Interviewer: The target is a PD-(D/E)XK nuclease family protein from Bacillaceae: MAEEVLTEVPFTLKVEREHSLYSLITANPADKHPFFLKGTIDLIYKKNGTWTIVDYKTDRAKQVEDYEKLQAFYRSQLSFYKYAWEELTGEIVTRDLLYFLEPNKIIAN

The starting minibinder is: NPPSEEEDLEELLASFGAASEKYKKIKKERAELEKKIKGMSKKDQEKALKEFDKEARKIMRKAARDAVKAFLN

Here is the predicted structure of the unmutated complex.
């Protein structure tokens, strides 16, 4: 089969005022211009016809409560990665995962 | 019923063991480099760490890709 794993995928994302993610960029209700966001998806793979993002982190969380706070902290970032992939390819992302390298732990978002 | 998400994630996590070990080793090597370069100028310290981190990112990117390829195989 063709390659189904990509790493370090760069993107530039235009977020219009009307998009549901716009309010995550600015709290100022007078803002009406589009925002251009640049980023890089660490890893994305396709399995069973759908895409999964894996974003690896170096955080040293040791307790369940710490992971929940980190998950909430990164949730916005993963939302932008999903949107960027869908804009770039026309294909949806059905799962986003945080991989914490040191404790070797995966948390689904 | 499709395979549970938990079973799928456990298989994926199992494939990342080597990447986790490589990261821990890189972290220790970075700490040793930081000690070694403390006597250098601030500019030279930043340059040394930047080059180390550039190579470390390449290593970790390959390790993560290899892990996922093994999982998908």
């Amino acid at each position: 089969m063709a390659e189904e794993v990509l790493t370090e995928v760069p993107f530039t994302l235009k977020v219009e005022r009307e998009h549901s993610l716009y309010s995550l960029i600015t709290a100022n209700p007078a803002d009406k211009h589009p925002f251009f966001l640049k980023g890089t998806i660490d890893l994305i793979y396709k399995k069973n016809g759908t895409w999964t993002i894996v974003d690896y982190k170096t955080d040293r969380a040791k307790q369940v409560e710490d992971y929940e706070k980190l998950q909430a902290f990164y949730r916005s970032q993963l939302s932008f990665y999903k949107y960027a992939w869908e804009e770039l390819t026309g294909e949806i992302v059905t799962r986003d995962l945080l991989y914490f390298l040191e404790p070797n732990k995966i948390i689904a978002n | 019923n499709p395979p549970s998400e938990e079973e799928d994630l456990e298989e994926l996590l199992a494939s990342f063991g080597a990447a986790s070990e490589k990261y821990k080793k890189i972290k220790k090597e970075r700490a040793e480099l930081e000690k070694k370069i403390k006597g250098m100028s601030k500019k030279d310290q930043e340059k040394a760490l930047k080059e180390f981190d550039k190579e470390a990112r390449k290593i970790m990117r390959k390790a993560a890709r290899d892990a996922v390829k093994a999982f998908l195989n």

All structures and binding changes here come from computation, not experiment.

What does L12→M/F71→A do to the binder?

Designer: L12, on its first helix, touches target Y45 and I106; F71, on its second, touches Y45 and K47. The predicted effect is strongly negative. No reliable pose emerges, perhaps because both helices lose packing around Y45.

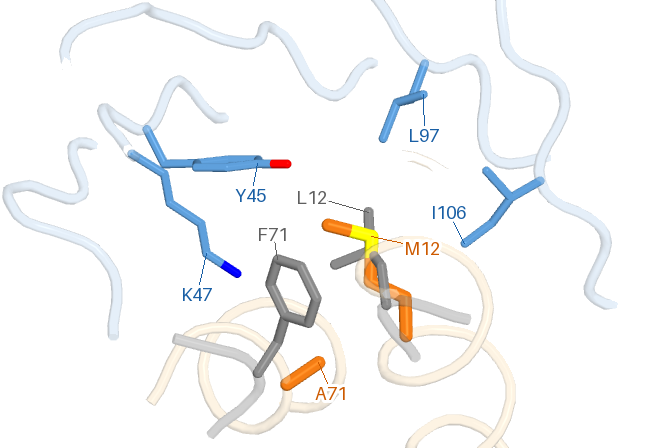
Binder L12→M/F71→A near target Y45, K47 and I106, with old side chains gray, new ones orange and target residues blue. The close-ups each come from a single predicted structure, whose polar contacts are dashed; the text counts only contacts that most of the models share.

Interviewer: And S20→Y/K27→R, on the first helix?

Designer: S20 hydrogen-bonds to target L101's backbone and touches N104; K27 pairs with target E102, near positively charged R60. This mutant comes out ahead in the prediction and becomes the reference, the design later mutations build on. Y20 rests on N104 and R27 keeps the salt bridge. The ring may cover more surface, but neither mutation is isolated.

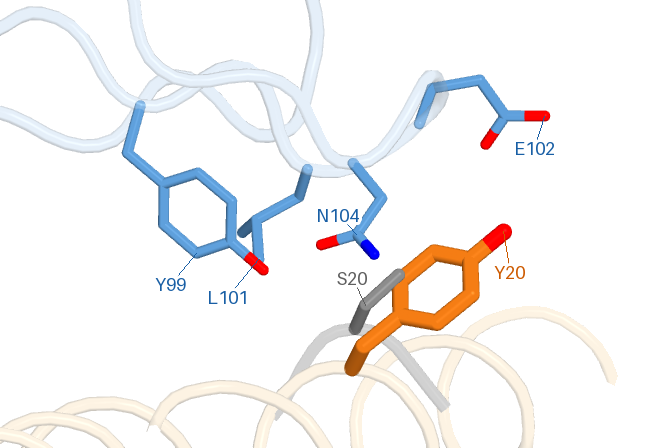
Binder S20→Y beside target L101 and N104.

Interviewer: What about Y23→N/F71→L?

Designer: Y23 contacts target T58, L101 and E102, with hydrogen bonds to E102 and T58's backbone; F71 touches Y45 and K47. Predicted binding is essentially unchanged, so the reference stays. N23 retains T58 and L101, and L71 retains Y45, suggesting neither ring is indispensable.

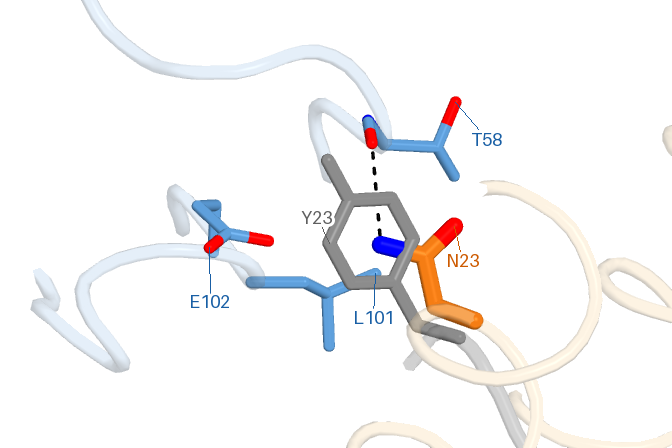
Binder Y23→N beside target T58, L101 and E102.

Interviewer: How does E5→A/V68→Y fare?

Designer: Binder E5 only grazes target R95 and A108, whereas V68 nestles against target V5, L43 and Y45. The mutant is computed to be highly unfavorable, with no dependable pose. Tyrosine may be too bulky for that hydrophobic patch.

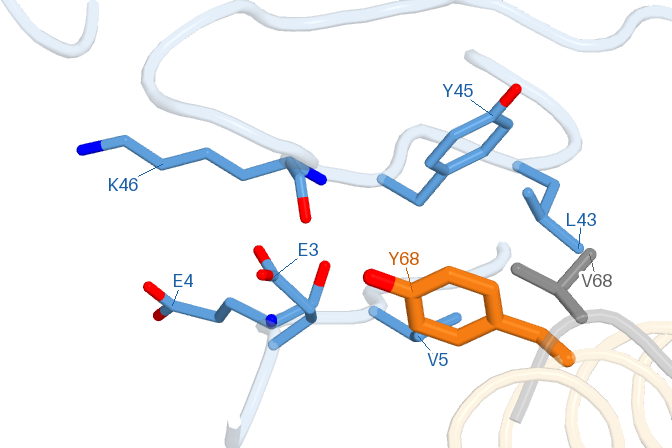
Binder V68→Y, overlaid on the reference pose, near target V5, L43 and Y45.

Interviewer: And R61→H/V68→S?

Designer: R61, on the second helix, lies against target T7 and E8, and V68 fills that same patch. The pair is predicted to impair binding severely, and the pose is uncertain. Serine is small and polar, so 68 may need both the right size and hydrophobicity, though neither replacement appears alone.

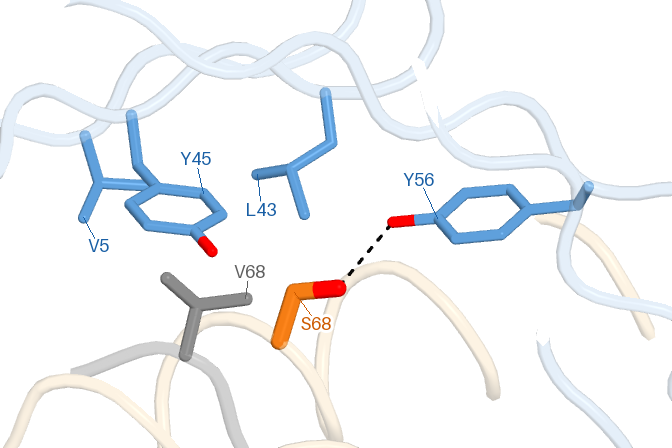
Binder V68→S near target V5, L43 and Y45.

Interviewer: What happens with R61→K/L72→V?

Designer: R61 touches target T7 and E8; L72 rests on Y45 and K47. The mutant comes out behind in the prediction. Yet K61 forms a salt bridge with target E8, and V72 keeps both neighbors while adding target E3 and V5. The contacts don't explain the loss.

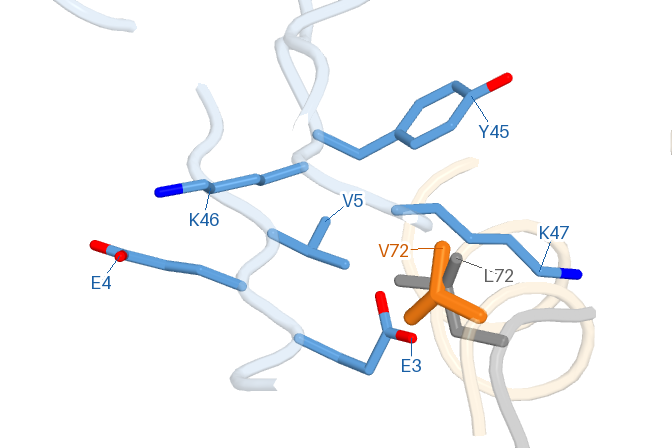
Binder L72→V near target E3, V5, Y45 and K47.

Interviewer: And R27→L/L72→Y?

Designer: R27 pairs with target E102, and L72 packs against Y45 and K47. The predicted effect is sharply negative, and no convincing pose forms. Leucine cannot make the salt bridge, and tyrosine may crowd the target's strands; either could be responsible.

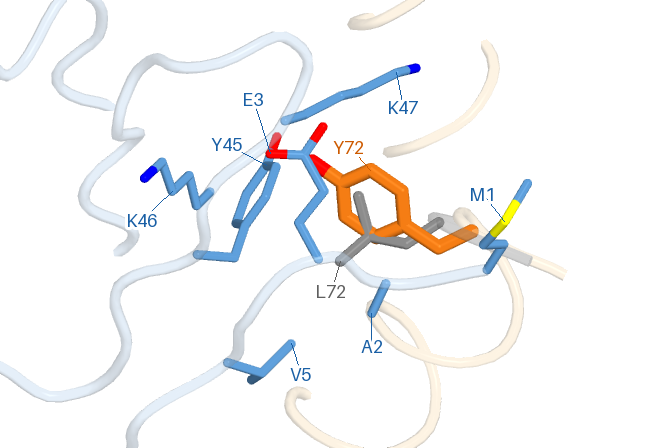
Binder L72→Y near target V5, Y45 and K47.

Interviewer: What about L12→F/Y20→F?

Designer: In the reference, L12 touches target I106 and Y20 touches N104. These mutations are computed to be unfavorable. F12 adds target Y45, V54 and L97, and F20 adds L101, but binder L13 loses N104. The larger ring at 12 may shift the helix.

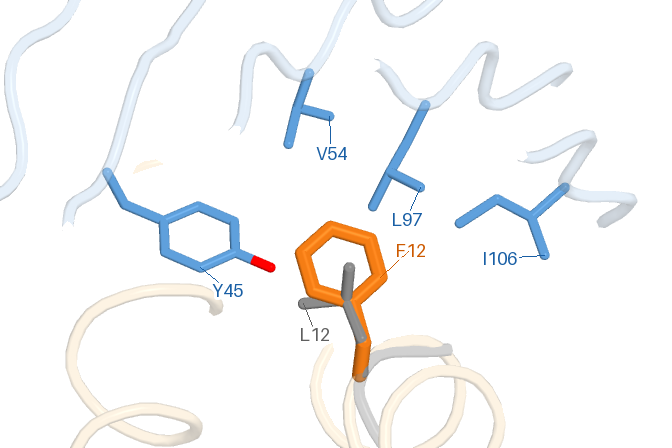
Binder L12→F among target Y45, V54, L97 and I106.

Interviewer: And D8→E/R61→A?

Designer: Binder D8 forms salt bridges with target K47 and R95, while R61 touches target T7 and E8. The pair is predicted to improve binding and is carried forward. Binder E8 keeps only the R95 bridge, binder E5 gains one there too, and A61 still touches target E8. Better charge pairing or less bulk at 61 could explain it.

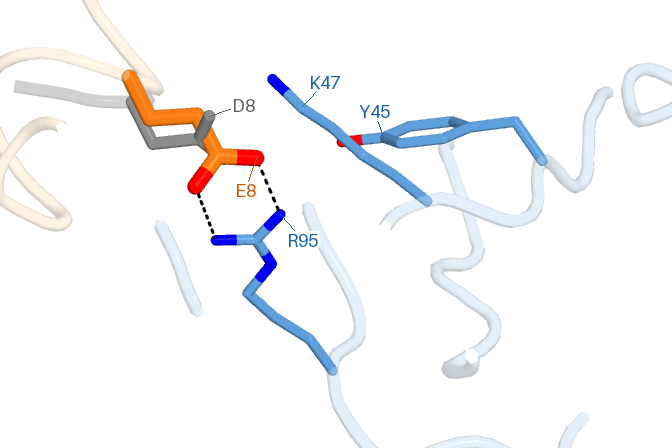
Binder D8→E near target K47 and R95.

Interviewer: How about Y20→D/A61→N?

Designer: Y20 lies on target N104, and A61 on target E8. In the prediction, this one comes out behind. D20 still touches N104 and N61 hydrogen-bonds to target E8, but binder E5 loses its salt bridge and L12 loses Y45. Aspartate may also sit poorly near the target's acidic E102.

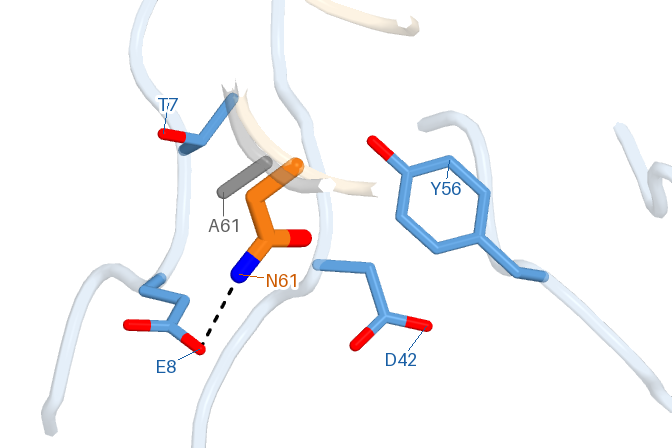
Binder A61→N near target T7 and E8.

Interviewer: What does L12→M/F16→Q do?

Designer: L12 contacts target Y45 and I106, and F16 packs against Y99. The predicted effect is heavily negative. M12 keeps only I106, while Q16 touches Y99 and hydrogen-bonds to Y56. That bond probably cannot repay the lost hydrophobic packing.

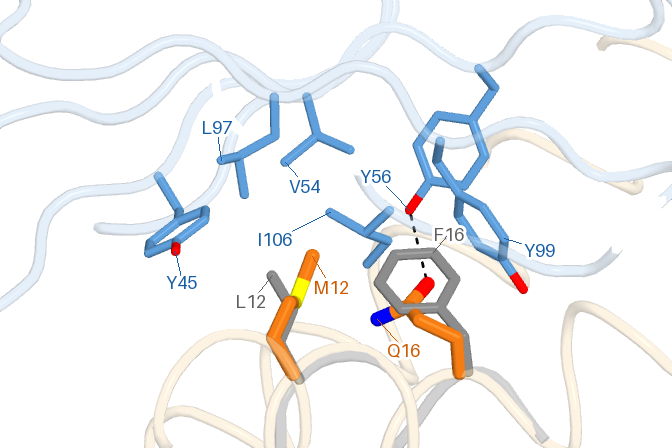
Binder L12→M/F16→Q near target Y45, Y56, Y99 and I106.

Interviewer: And E8→K/L13→V?

Designer: Binder E8 pairs with target R95; L13 touches Y99, N104 and I106. The mutant falls far behind in the prediction. K8 finds no lasting partner and V13 reaches only I106. Target K47 and R95 likely repel lysine, and valine seems too short.

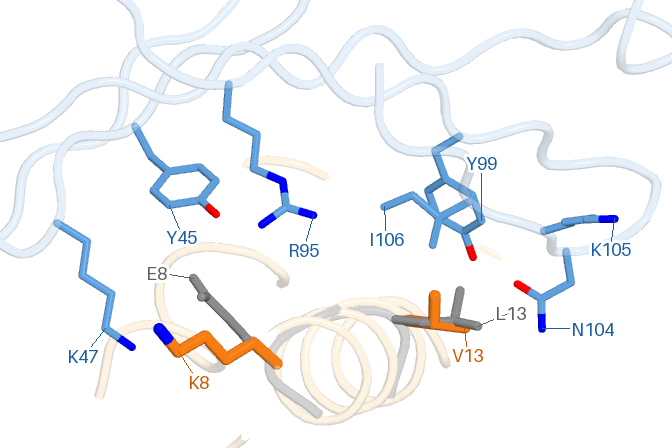
Binder E8→K/L13→V near target K47, R95, Y99, N104 and I106.

Interviewer: What about E5→D/L72→V?

Designer: Binder E5 bridges to target R95, and L72 rests on Y45 and K47. Together they are predicted to impair binding. D5 hardly reaches R95, probably being too short, while V72 keeps both contacts. Both V72 mutants lose ground, hinting that leucine fits better.

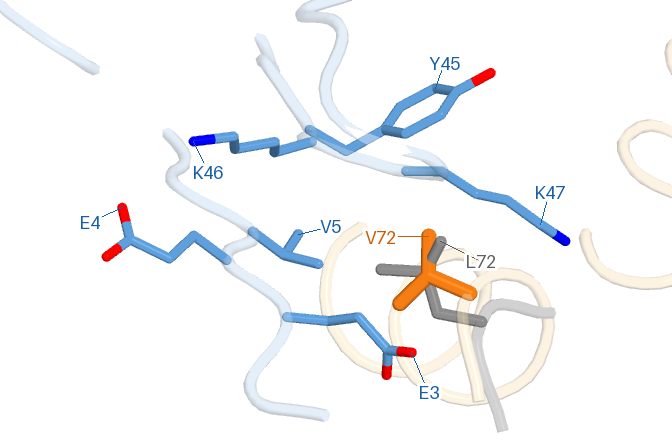
Binder L72→V beside target Y45 and K47.

Interviewer: And E8→Y/A64→M?

Designer: Binder E8 pairs with target R95, and A64, on the second helix, touches Y56. The predicted effect is positive, making this the new reference. Y8 hydrogen-bonds to target Y45 and lies against K47 and R95; M64 spans Y56 and Y99. Binder F16 also gains I106, and M60 gains L101. Fuller packing plausibly outweighs the lost salt bridge, though the two mutations' shares are unknown.

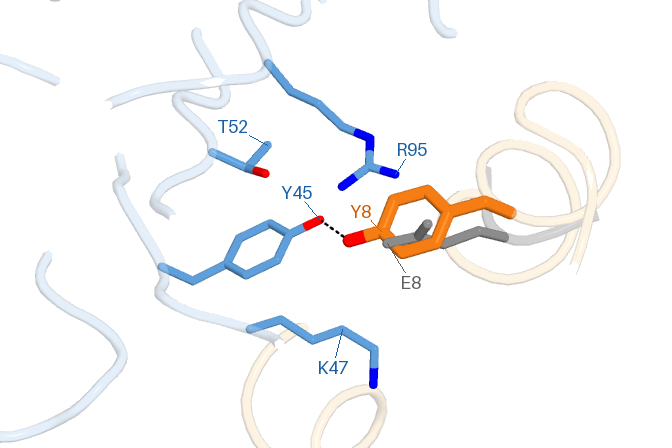
Binder E8→Y among target Y45, K47 and R95.

Interviewer: How does E5→V/L13→N fare?

Designer: Binder E5 pairs with target R95; L13 covers Y99, N104 and I106. The result is computed to be unfavorable. Binder V5 makes no stable contact. N13 hydrogen-bonds to N104 and I106's backbone but leaves Y99. Those bonds apparently don't replace the lost packing and charge pair.

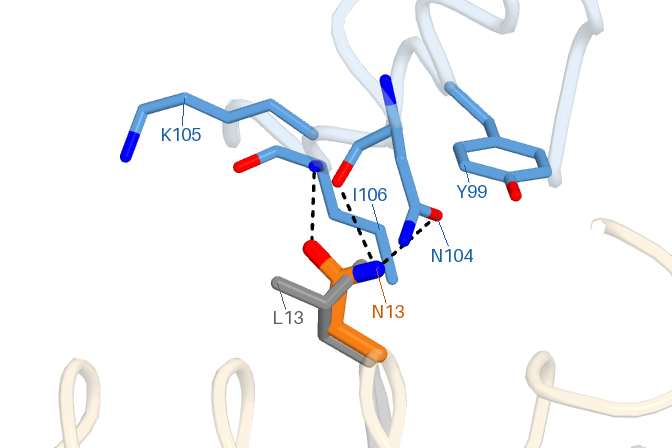
Binder L13→N near target Y99, N104 and I106.

Interviewer: And R27→K/R57→K?

Designer: R27 pairs with target E102, and R57, on the second helix, with target E8 and D42. The predicted effect is neutral, and the reference stands. K27 keeps E102, while K57 keeps only target E8. Positive charge seems to matter more than which residue supplies it.

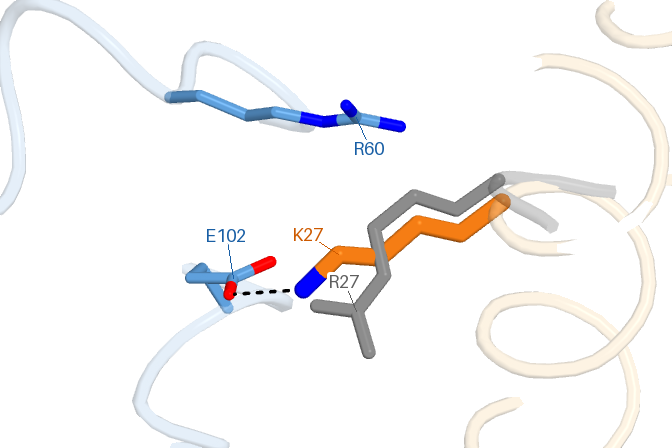
Binder R27→K near target R60 and E102.

Interviewer: What about Y8→W/F71→E?

Designer: Y8 hydrogen-bonds to target Y45 and touches K47 and R95; F71 rests on Y45. This pair is predicted to impair binding greatly. W8 touches R95 and L97, E71 only brushes K47, and binder E5 loses its salt bridge. Both positions abandon Y45, a likely cause.

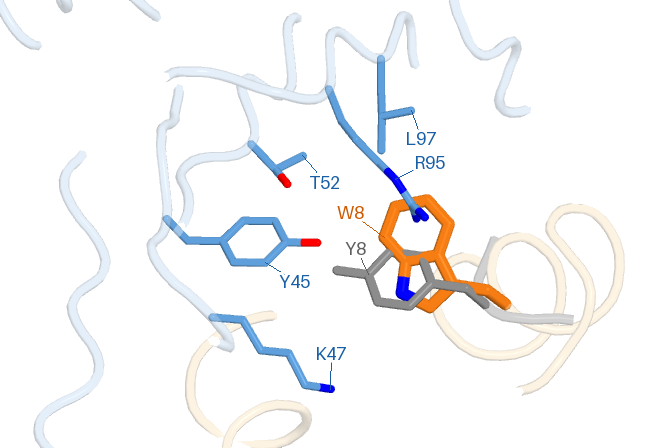
Binder Y8→W near target Y45, R95 and L97.

Interviewer: Which design is best overall?

Designer: The one carrying D8→Y/S20→Y/K27→R/R61→A/A64→M. It comes out far ahead of the start in the prediction, with a confidently modelled interface: NPPSEEEYLEELLASFGAAYEKYKKIRKERAELEKKIKGMSKKDQEKALKEFDKEARKIMAKAMRDAVKAFLN

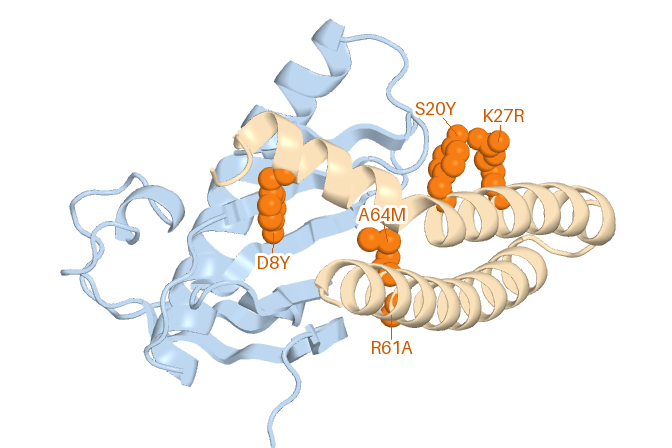
The final complex, target pale blue and binder pale orange, with side chains that differ from the start as orange spheres.

Interviewer: So what does this target want from a binder?

Designer: The predictions favor hydrophobic side chains fitted to its strands: binder L12, L13 and F16 around target I106 and Y99, M64 on Y56 and Y99, V68 against V5, L43 and Y45, and L72 on Y45 and K47. Target Y45 also suits a hydrogen-bonding tyrosine at binder 8 and phenylalanine or leucine at 71.

Around that core, they favor binder glutamate at 5 for target R95, arginine or lysine at 27 and 57 for the target's acidic residues, tyrosine at 20 and alanine at 61. Binder 23 tolerates asparagine.

They argue against lysine at 8, polar replacements in the core, and resizing 12, 68 or 72, even when new contacts appear. Because the mutations come in pairs, each single-position preference remains an inference.